Student: The target is an NlpC/P60 domain-containing protein: MIEVNDLIGTPYKDHGRDKGGYDCYGLCIEVARRAGYRLDDVYYEDHSVHLSRLHAPTLNVHKIDAPKEGALLEMETHTEAGTELHIGVCLNETEFIHMTRLGCRVNRIGTFKVRGIYGIDTRL

The starting design is a 73-residue minibinder: GYKMKESEKKDYEKLRKTLFKKLKEYYGKKLSEKTIEEISEKTAVMIIPLFPKDASPYDFVLIRMDDLGLLPR

Structure prediction before any mutation:
């Protein structure tokens, strides 16, 4: 069981990597660490570029068929500008944690359309 | 009660329209359009105080619908 209560409500911070604020990918790194995995960190000026890298062969993840504790959840959101990518970490088979404009929150898997689910290769 | 600010009226309409679209998509075969409109209006009033500036109404509505149990399983 991943303990995440202290992360709930943490504010969004562009390029954030600590409890003062996380961006979407930074939150995933921290939650993965708590689940016993090391998700590789890479720097980008725009966090949306991180999301496109889930398919890159150099990222230490592998696609899986079903949500499980510590898996990355790749999702779609839609705006008037088009489709945007979103990411979170599964806490169990039904819930995920993610960074939003409302701060860090837990929602049910399926709230956004799921594009893919990824296990993290590197164990701590 | 809550009294909507003039600056919130534009955001309220964005949220109400987005809610209507999603509720019709999910429940249009089960609920009348009037019922969907009423739910959209009441829900938009409830969630507007938390709507962040410059946020996508689409993402926010989905998050809040999930929180409120309005998304199908």
């Amino acid at each position: 069981m991943i303990e995440v209560n202290d992360l709930i409500g943490t504010p969004y911070k562009d390029h954030g990597r600590d409890k003062g604020g996380y961006d979407c990918y930074g939150l995933c790194i921290e939650v993965a660490r708590r689940a016993g995995y090391r998700l590789d960190d890479v720097y980008y000026e725009d966090h949306s570029v991180h999301l496109s890298r889930l398919h890159a062969p150099t990222l230490n993840v592998h696609k899986i068929d079903a949500p499980k504790e510590g898996a990355l959840l790749e999702m779609e959101t839609h705006t008037e500008a088009g489709t945007e990518l979103h990411i979170g970490v599964c806490l169990n088979e039904t819930e995920f944690i993610h960074m939003t404009r409302l701060g860090c929150r837990v929602n049910r898997i399926g709230t956004f359309k799921v594009r893919g689910i990824y296990g993290i290769d590197t164990r701590l | 009660g809550y009294k909507m600010k003039e600056s919130e009226k534009k955001d309220y309409e964005k949220l109400r329209k987005t809610l209507f679209k999603k509720l019709k998509e999910y429940y249009g075969k089960k609920l009348s359009e009037k019922t969907i409109e009423e739910i959209s209006e009441k829900t938009a009033v409830m969630i507007i105080p938390l709507f962040p500036k410059d946020a996508s109404p689409y993402d926010f509505v989905l998050i809040r619908m999930d929180d409120l149990g309005l998304l199908p399983r």

How does it sit?

Tutor: All structures and effects here come from a model's assessment of the interface, not from measurement. The binder's third helix lies against the target, with Phe60, Leu62 and Ile63 covering a patch that includes target Leu102 and Phe112. Binder Asp66 and Asp67 form salt bridges with target Arg108 and Arg105, respectively.

Student: What does F51K do?

Tutor: Binder loop residue Phe51 has no lasting target contact. The predicted effect is negative, with no reliable placement of the binder. The ring may support the binder's own fold.

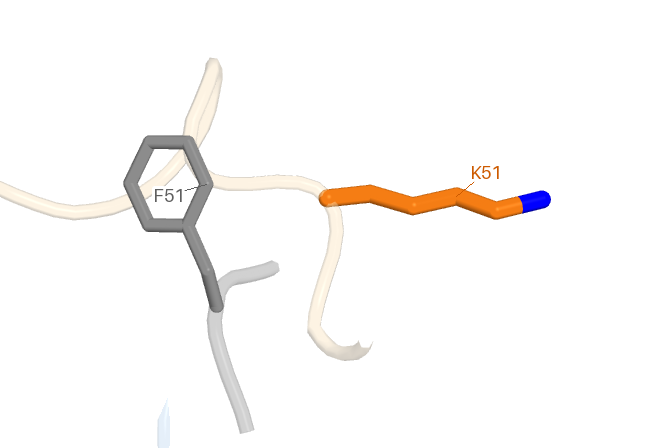
F51K on the earlier pose, old side chain gray and new orange, with no target residue (blue in close-ups) near enough to draw. The close-ups each come from a single predicted structure, whose polar contacts are dashed; only those that persist from model to model count as bonds in the text.

Student: And E38K+P52V+V61A?

Tutor: Pro52, in a loop, rests on target Arg101 and Leu102; helical Glu38 and Val61 have no steady partner there. This scores below the reference, our best design so far, and the pose is uncertain. No single mutation can be blamed.

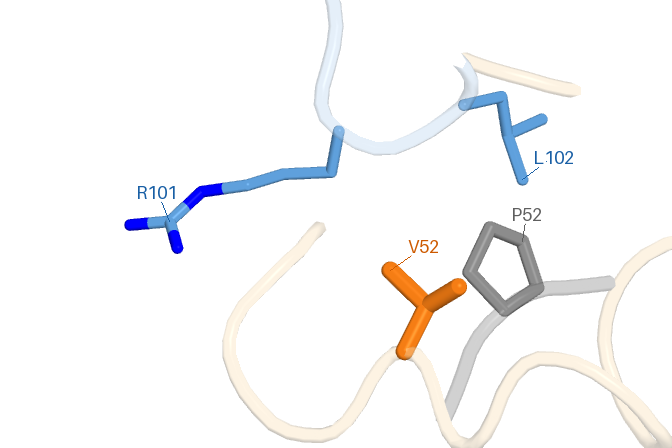
P52V beside target Arg101 and Leu102.

Student: What about M46K?

Tutor: Met46, in helix 2, doesn't engage the target. The mutation is predicted to be neutral and isn't kept. Lysine doesn't engage it either, which probably explains the indifference.

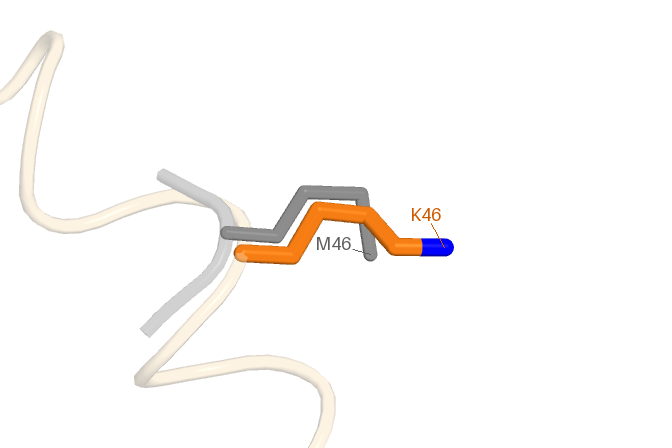
M46K, with no target residue close enough to show.

Student: How does L50E+V61A+L71I fare?

Tutor: Leu50 in helix 2 grazes target Leu102, Val61 has no steady contact, and loop residue Leu71 rests on target Thr111. The predicted effect is positive, making this the reference. The new residues keep the same contacts, while binder Lys14 gains a salt bridge to target Glu80. That may help, but this step cannot divide the credit.

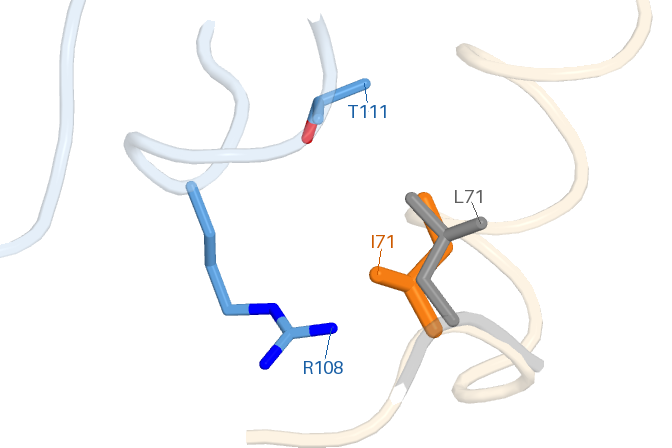
L71I near target Arg108 and Thr111.

Student: What happens with I71D?

Tutor: Ile71 lies against target Thr111. Aspartate is predicted to be deleterious, leaving no dependable pose. A charged group probably suits threonine's methyl less than a hydrocarbon does.

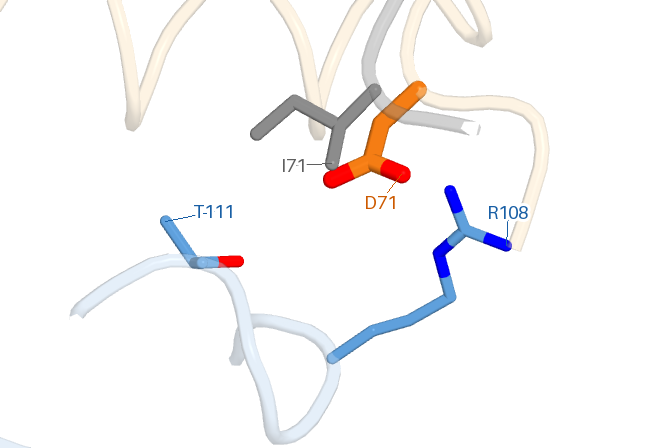
I71D near target Arg108 and Thr111.

Student: And P52E+D67A+R73I?

Tutor: Pro52 touches target Leu102. Asp67 pairs with target Arg105 and hydrogen-bonds to Asn107, while terminal Arg73 lies against the like-charged target Arg108. The variant scores far below the reference, with its placement unresolved. Losing Asp67's salt bridge may outweigh any relief of repulsion, though the mutations aren't separated.

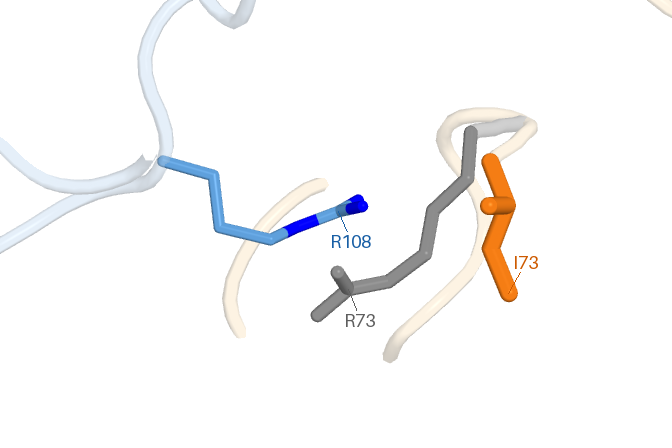
R73I on the earlier pose, with target Arg108.

Student: What about A55V?

Tutor: Loop residue Ala55 sits against target Arg101. The predicted effect is negative, and no convincing pose emerges. Perhaps there is too little room for a branched side chain.

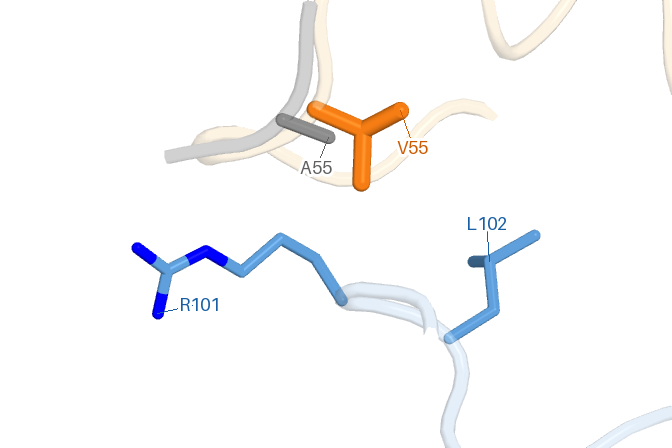
A55V beside target Arg101 and Leu102.

Student: And P52V alone?

Tutor: Pro52 contacts target Leu102 in the reference. Valine is predicted to be beneficial and is carried forward. It keeps that contact, and binder Asp59 switches from packing against target Thr77 to hydrogen-bonding with it. A more flexible loop may let the helix settle differently. The earlier loss involving P52V therefore probably reflects its companions or its background.

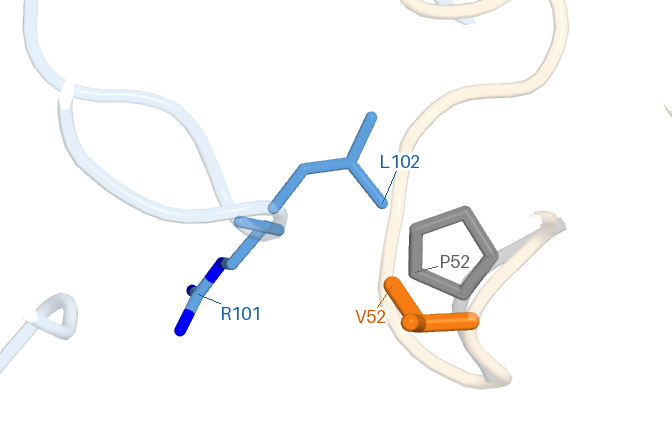
P52V with target Arg101 and Leu102.

Student: What does R64F do?

Tutor: Arg64, in helix 3, holds a positive charge near target Arg105. The variant scores far above the reference and replaces it. Phe64 only brushes target Leu102, so removing repulsion seems likelier to explain this than the ring's own packing. Binder Phe60 also gains contact with target Arg101, and Leu62 with target Thr111, while Val52 leaves target Leu102.

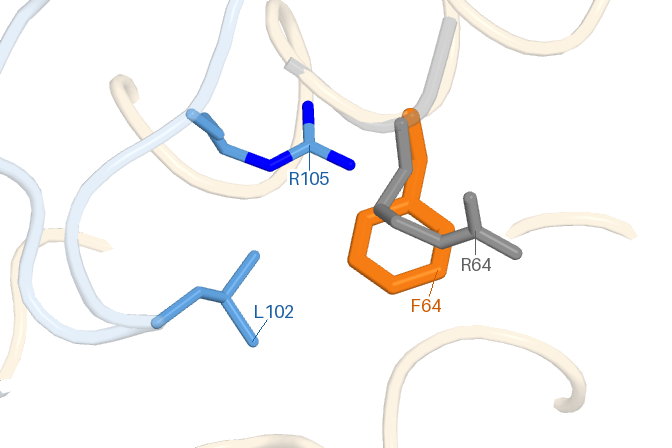
R64F near target Leu102 and Arg105.

Student: How about I63M?

Tutor: Ile63 nestles among target Thr100, Leu102, Arg105 and Phe112. The predicted effect is strongly negative. Methionine trades Leu102 for target His98, and binder Leu62 loses target Thr111. Compact, branched isoleucine probably fills this site better than a long, flexible chain.

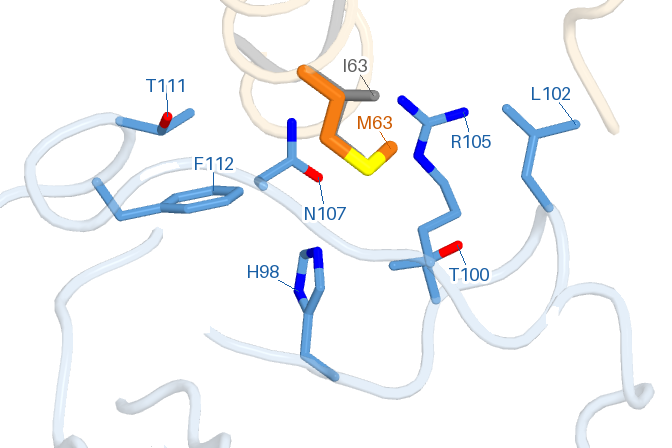
I63M amid target residues including His98, Thr100, Leu102, Arg105 and Phe112.

Student: And S56D+I63M+I71L?

Tutor: Loop residue Ser56 hydrogen-bonds to the backbone of target His78, Ile63 fills the site just described, and Ile71 meets target Thr111. Together they score far below the reference, without a trustworthy pose. I63M was costly alone, so it probably contributes.

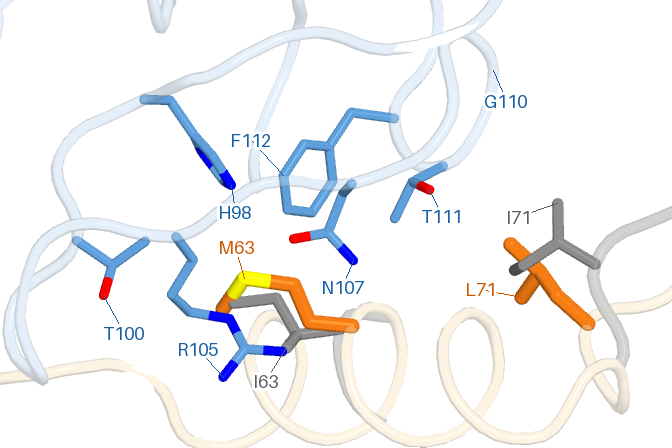
I63M+I71L with target residues including His98, Arg105, Thr111 and Phe112.

Student: What about the reversal E50L?

Tutor: Glu50 only skims target Leu102. Restoring leucine is predicted to be deleterious, so glutamate stays. Leucine skims the same residue, and binder Phe64 now packs against it too. These contacts don't explain the loss.

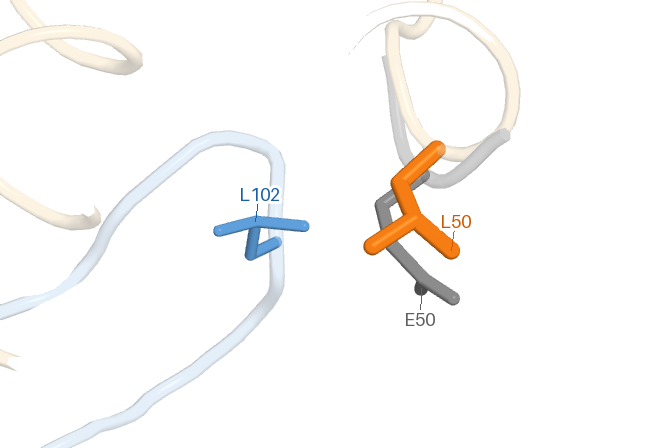
E50L beside target Leu102.

Student: How does E50D+F60V+L62F do?

Tutor: Glu50 is at the edge of target Leu102, Phe60 covers target Arg101 and Leu102, and Leu62 meets target Thr111 and Phe112. The predicted effect is strongly negative, and the binder has no clear placement. Shrinking one packing residue while enlarging another could spoil the fit, but individual effects are unknown.

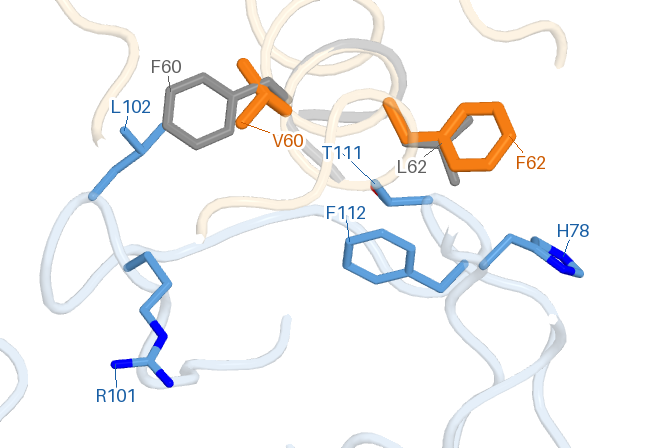
F60V+L62F with target His78, Arg101, Leu102, Thr111 and Phe112.

Student: And S56D by itself?

Tutor: Ser56 makes that hydrogen bond to the target His78 backbone. Aspartate scores far below the reference, with no reliable pose. Serine's hydroxyl can donate a hydrogen bond and a carboxylate cannot, which may be the reason.

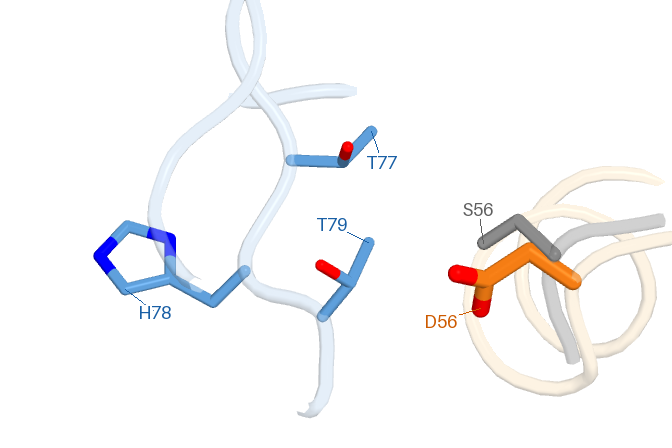
S56D near target Thr77, His78 and Thr79.

Student: What does D66E do?

Tutor: Asp66 packs against and hydrogen-bonds to target Asn107 and Thr111, and also bonds to the Arg108 backbone. Glutamate is predicted to be strongly deleterious, leaving the pose uncertain. The charge is unchanged, so the extra length probably misaligns this network.

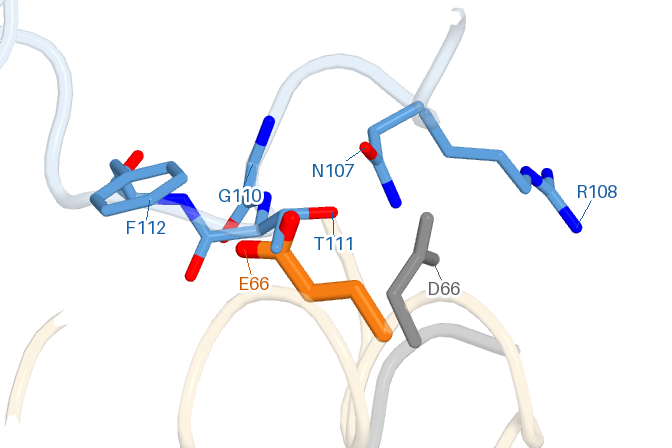
D66E on the earlier pose, with target residues including Asn107, Arg108 and Thr111.

Student: What about A55L+Y58L+F64L?

Tutor: Ala55 touches target Arg101, Tyr58 in helix 3 lies on target Thr77 and His78, and Phe64 brushes target Leu102. This scores far below the reference and yields no dependable placement. Crowding at position 55 would agree with A55V, though losing either ring could also matter.

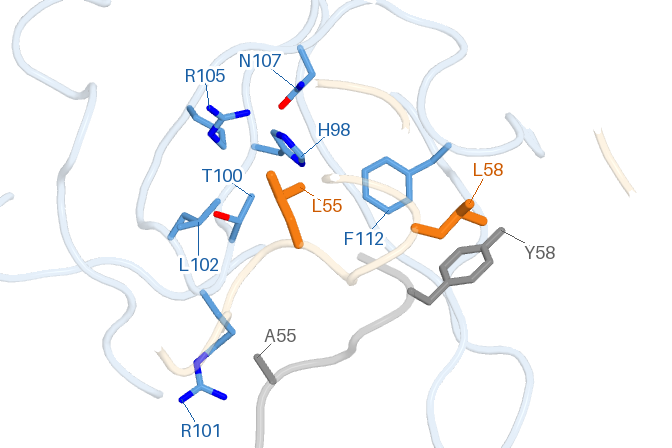
A55L+Y58L on the earlier pose, with target residues including Arg101 and Leu102.

Student: And K53M+D66Y+I71N?

Tutor: Loop residue Lys53 grazes target Arg101, Asp66 holds its hydrogen-bond network, and Ile71 rests on target Thr111. The predicted effect is strongly negative, again without a clear pose. Earlier single mutations make positions 66 and 71 plausible causes, but neither is isolated here.

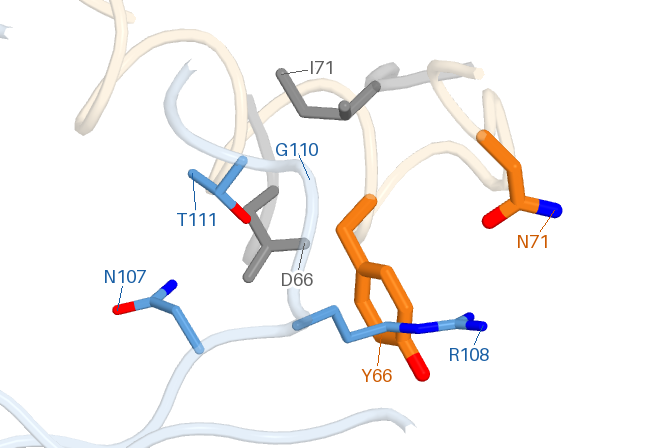
D66Y+I71N on the earlier pose, with target Asn107, Arg108, Gly110 and Thr111.

Student: Which design comes out best?

Tutor: The one carrying L50E+P52V+V61A+R64F+L71I, which scores far above the start and has a confidently predicted interface: GYKMKESEKKDYEKLRKTLFKKLKEYYGKKLSEKTIEEISEKTAVMIIPEFVKDASPYDFALIFMDDLGLIPR

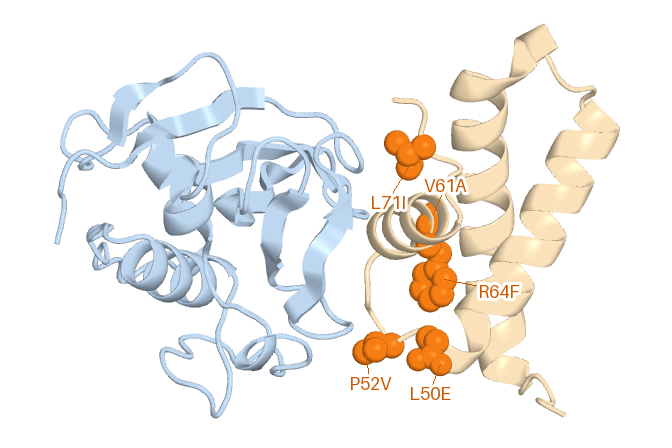
The final complex, target pale blue and binder pale orange, with side chains changed from the start as orange spheres.

Student: So what does this target want from a binder?

Tutor: The predictions favor a hydrophobic face on helix 3: Phe60, Leu62 and especially Ile63, over the patch around target Leu102 and Phe112, with Tyr58 against target Thr77 and His78. Around that face they favor short polar side chains: Ser56 for the target His78 backbone, Asp59 for target Thr77, Asp66 for target Asn107, Arg108 and Thr111, and Asp67 for target Arg105. Single mutations support Ser56, Ile63 and Asp66; the others rest on contacts or combined steps.

At the binder's edges, the predictions prefer Glu50, Val52, a small Ala55 and a nonpolar residue at 71, with Lys14 reaching target Glu80. They argue against a positive charge at 64 beside target Arg105, aspartate at 56 or 71, and longer side chains at 63 or 66.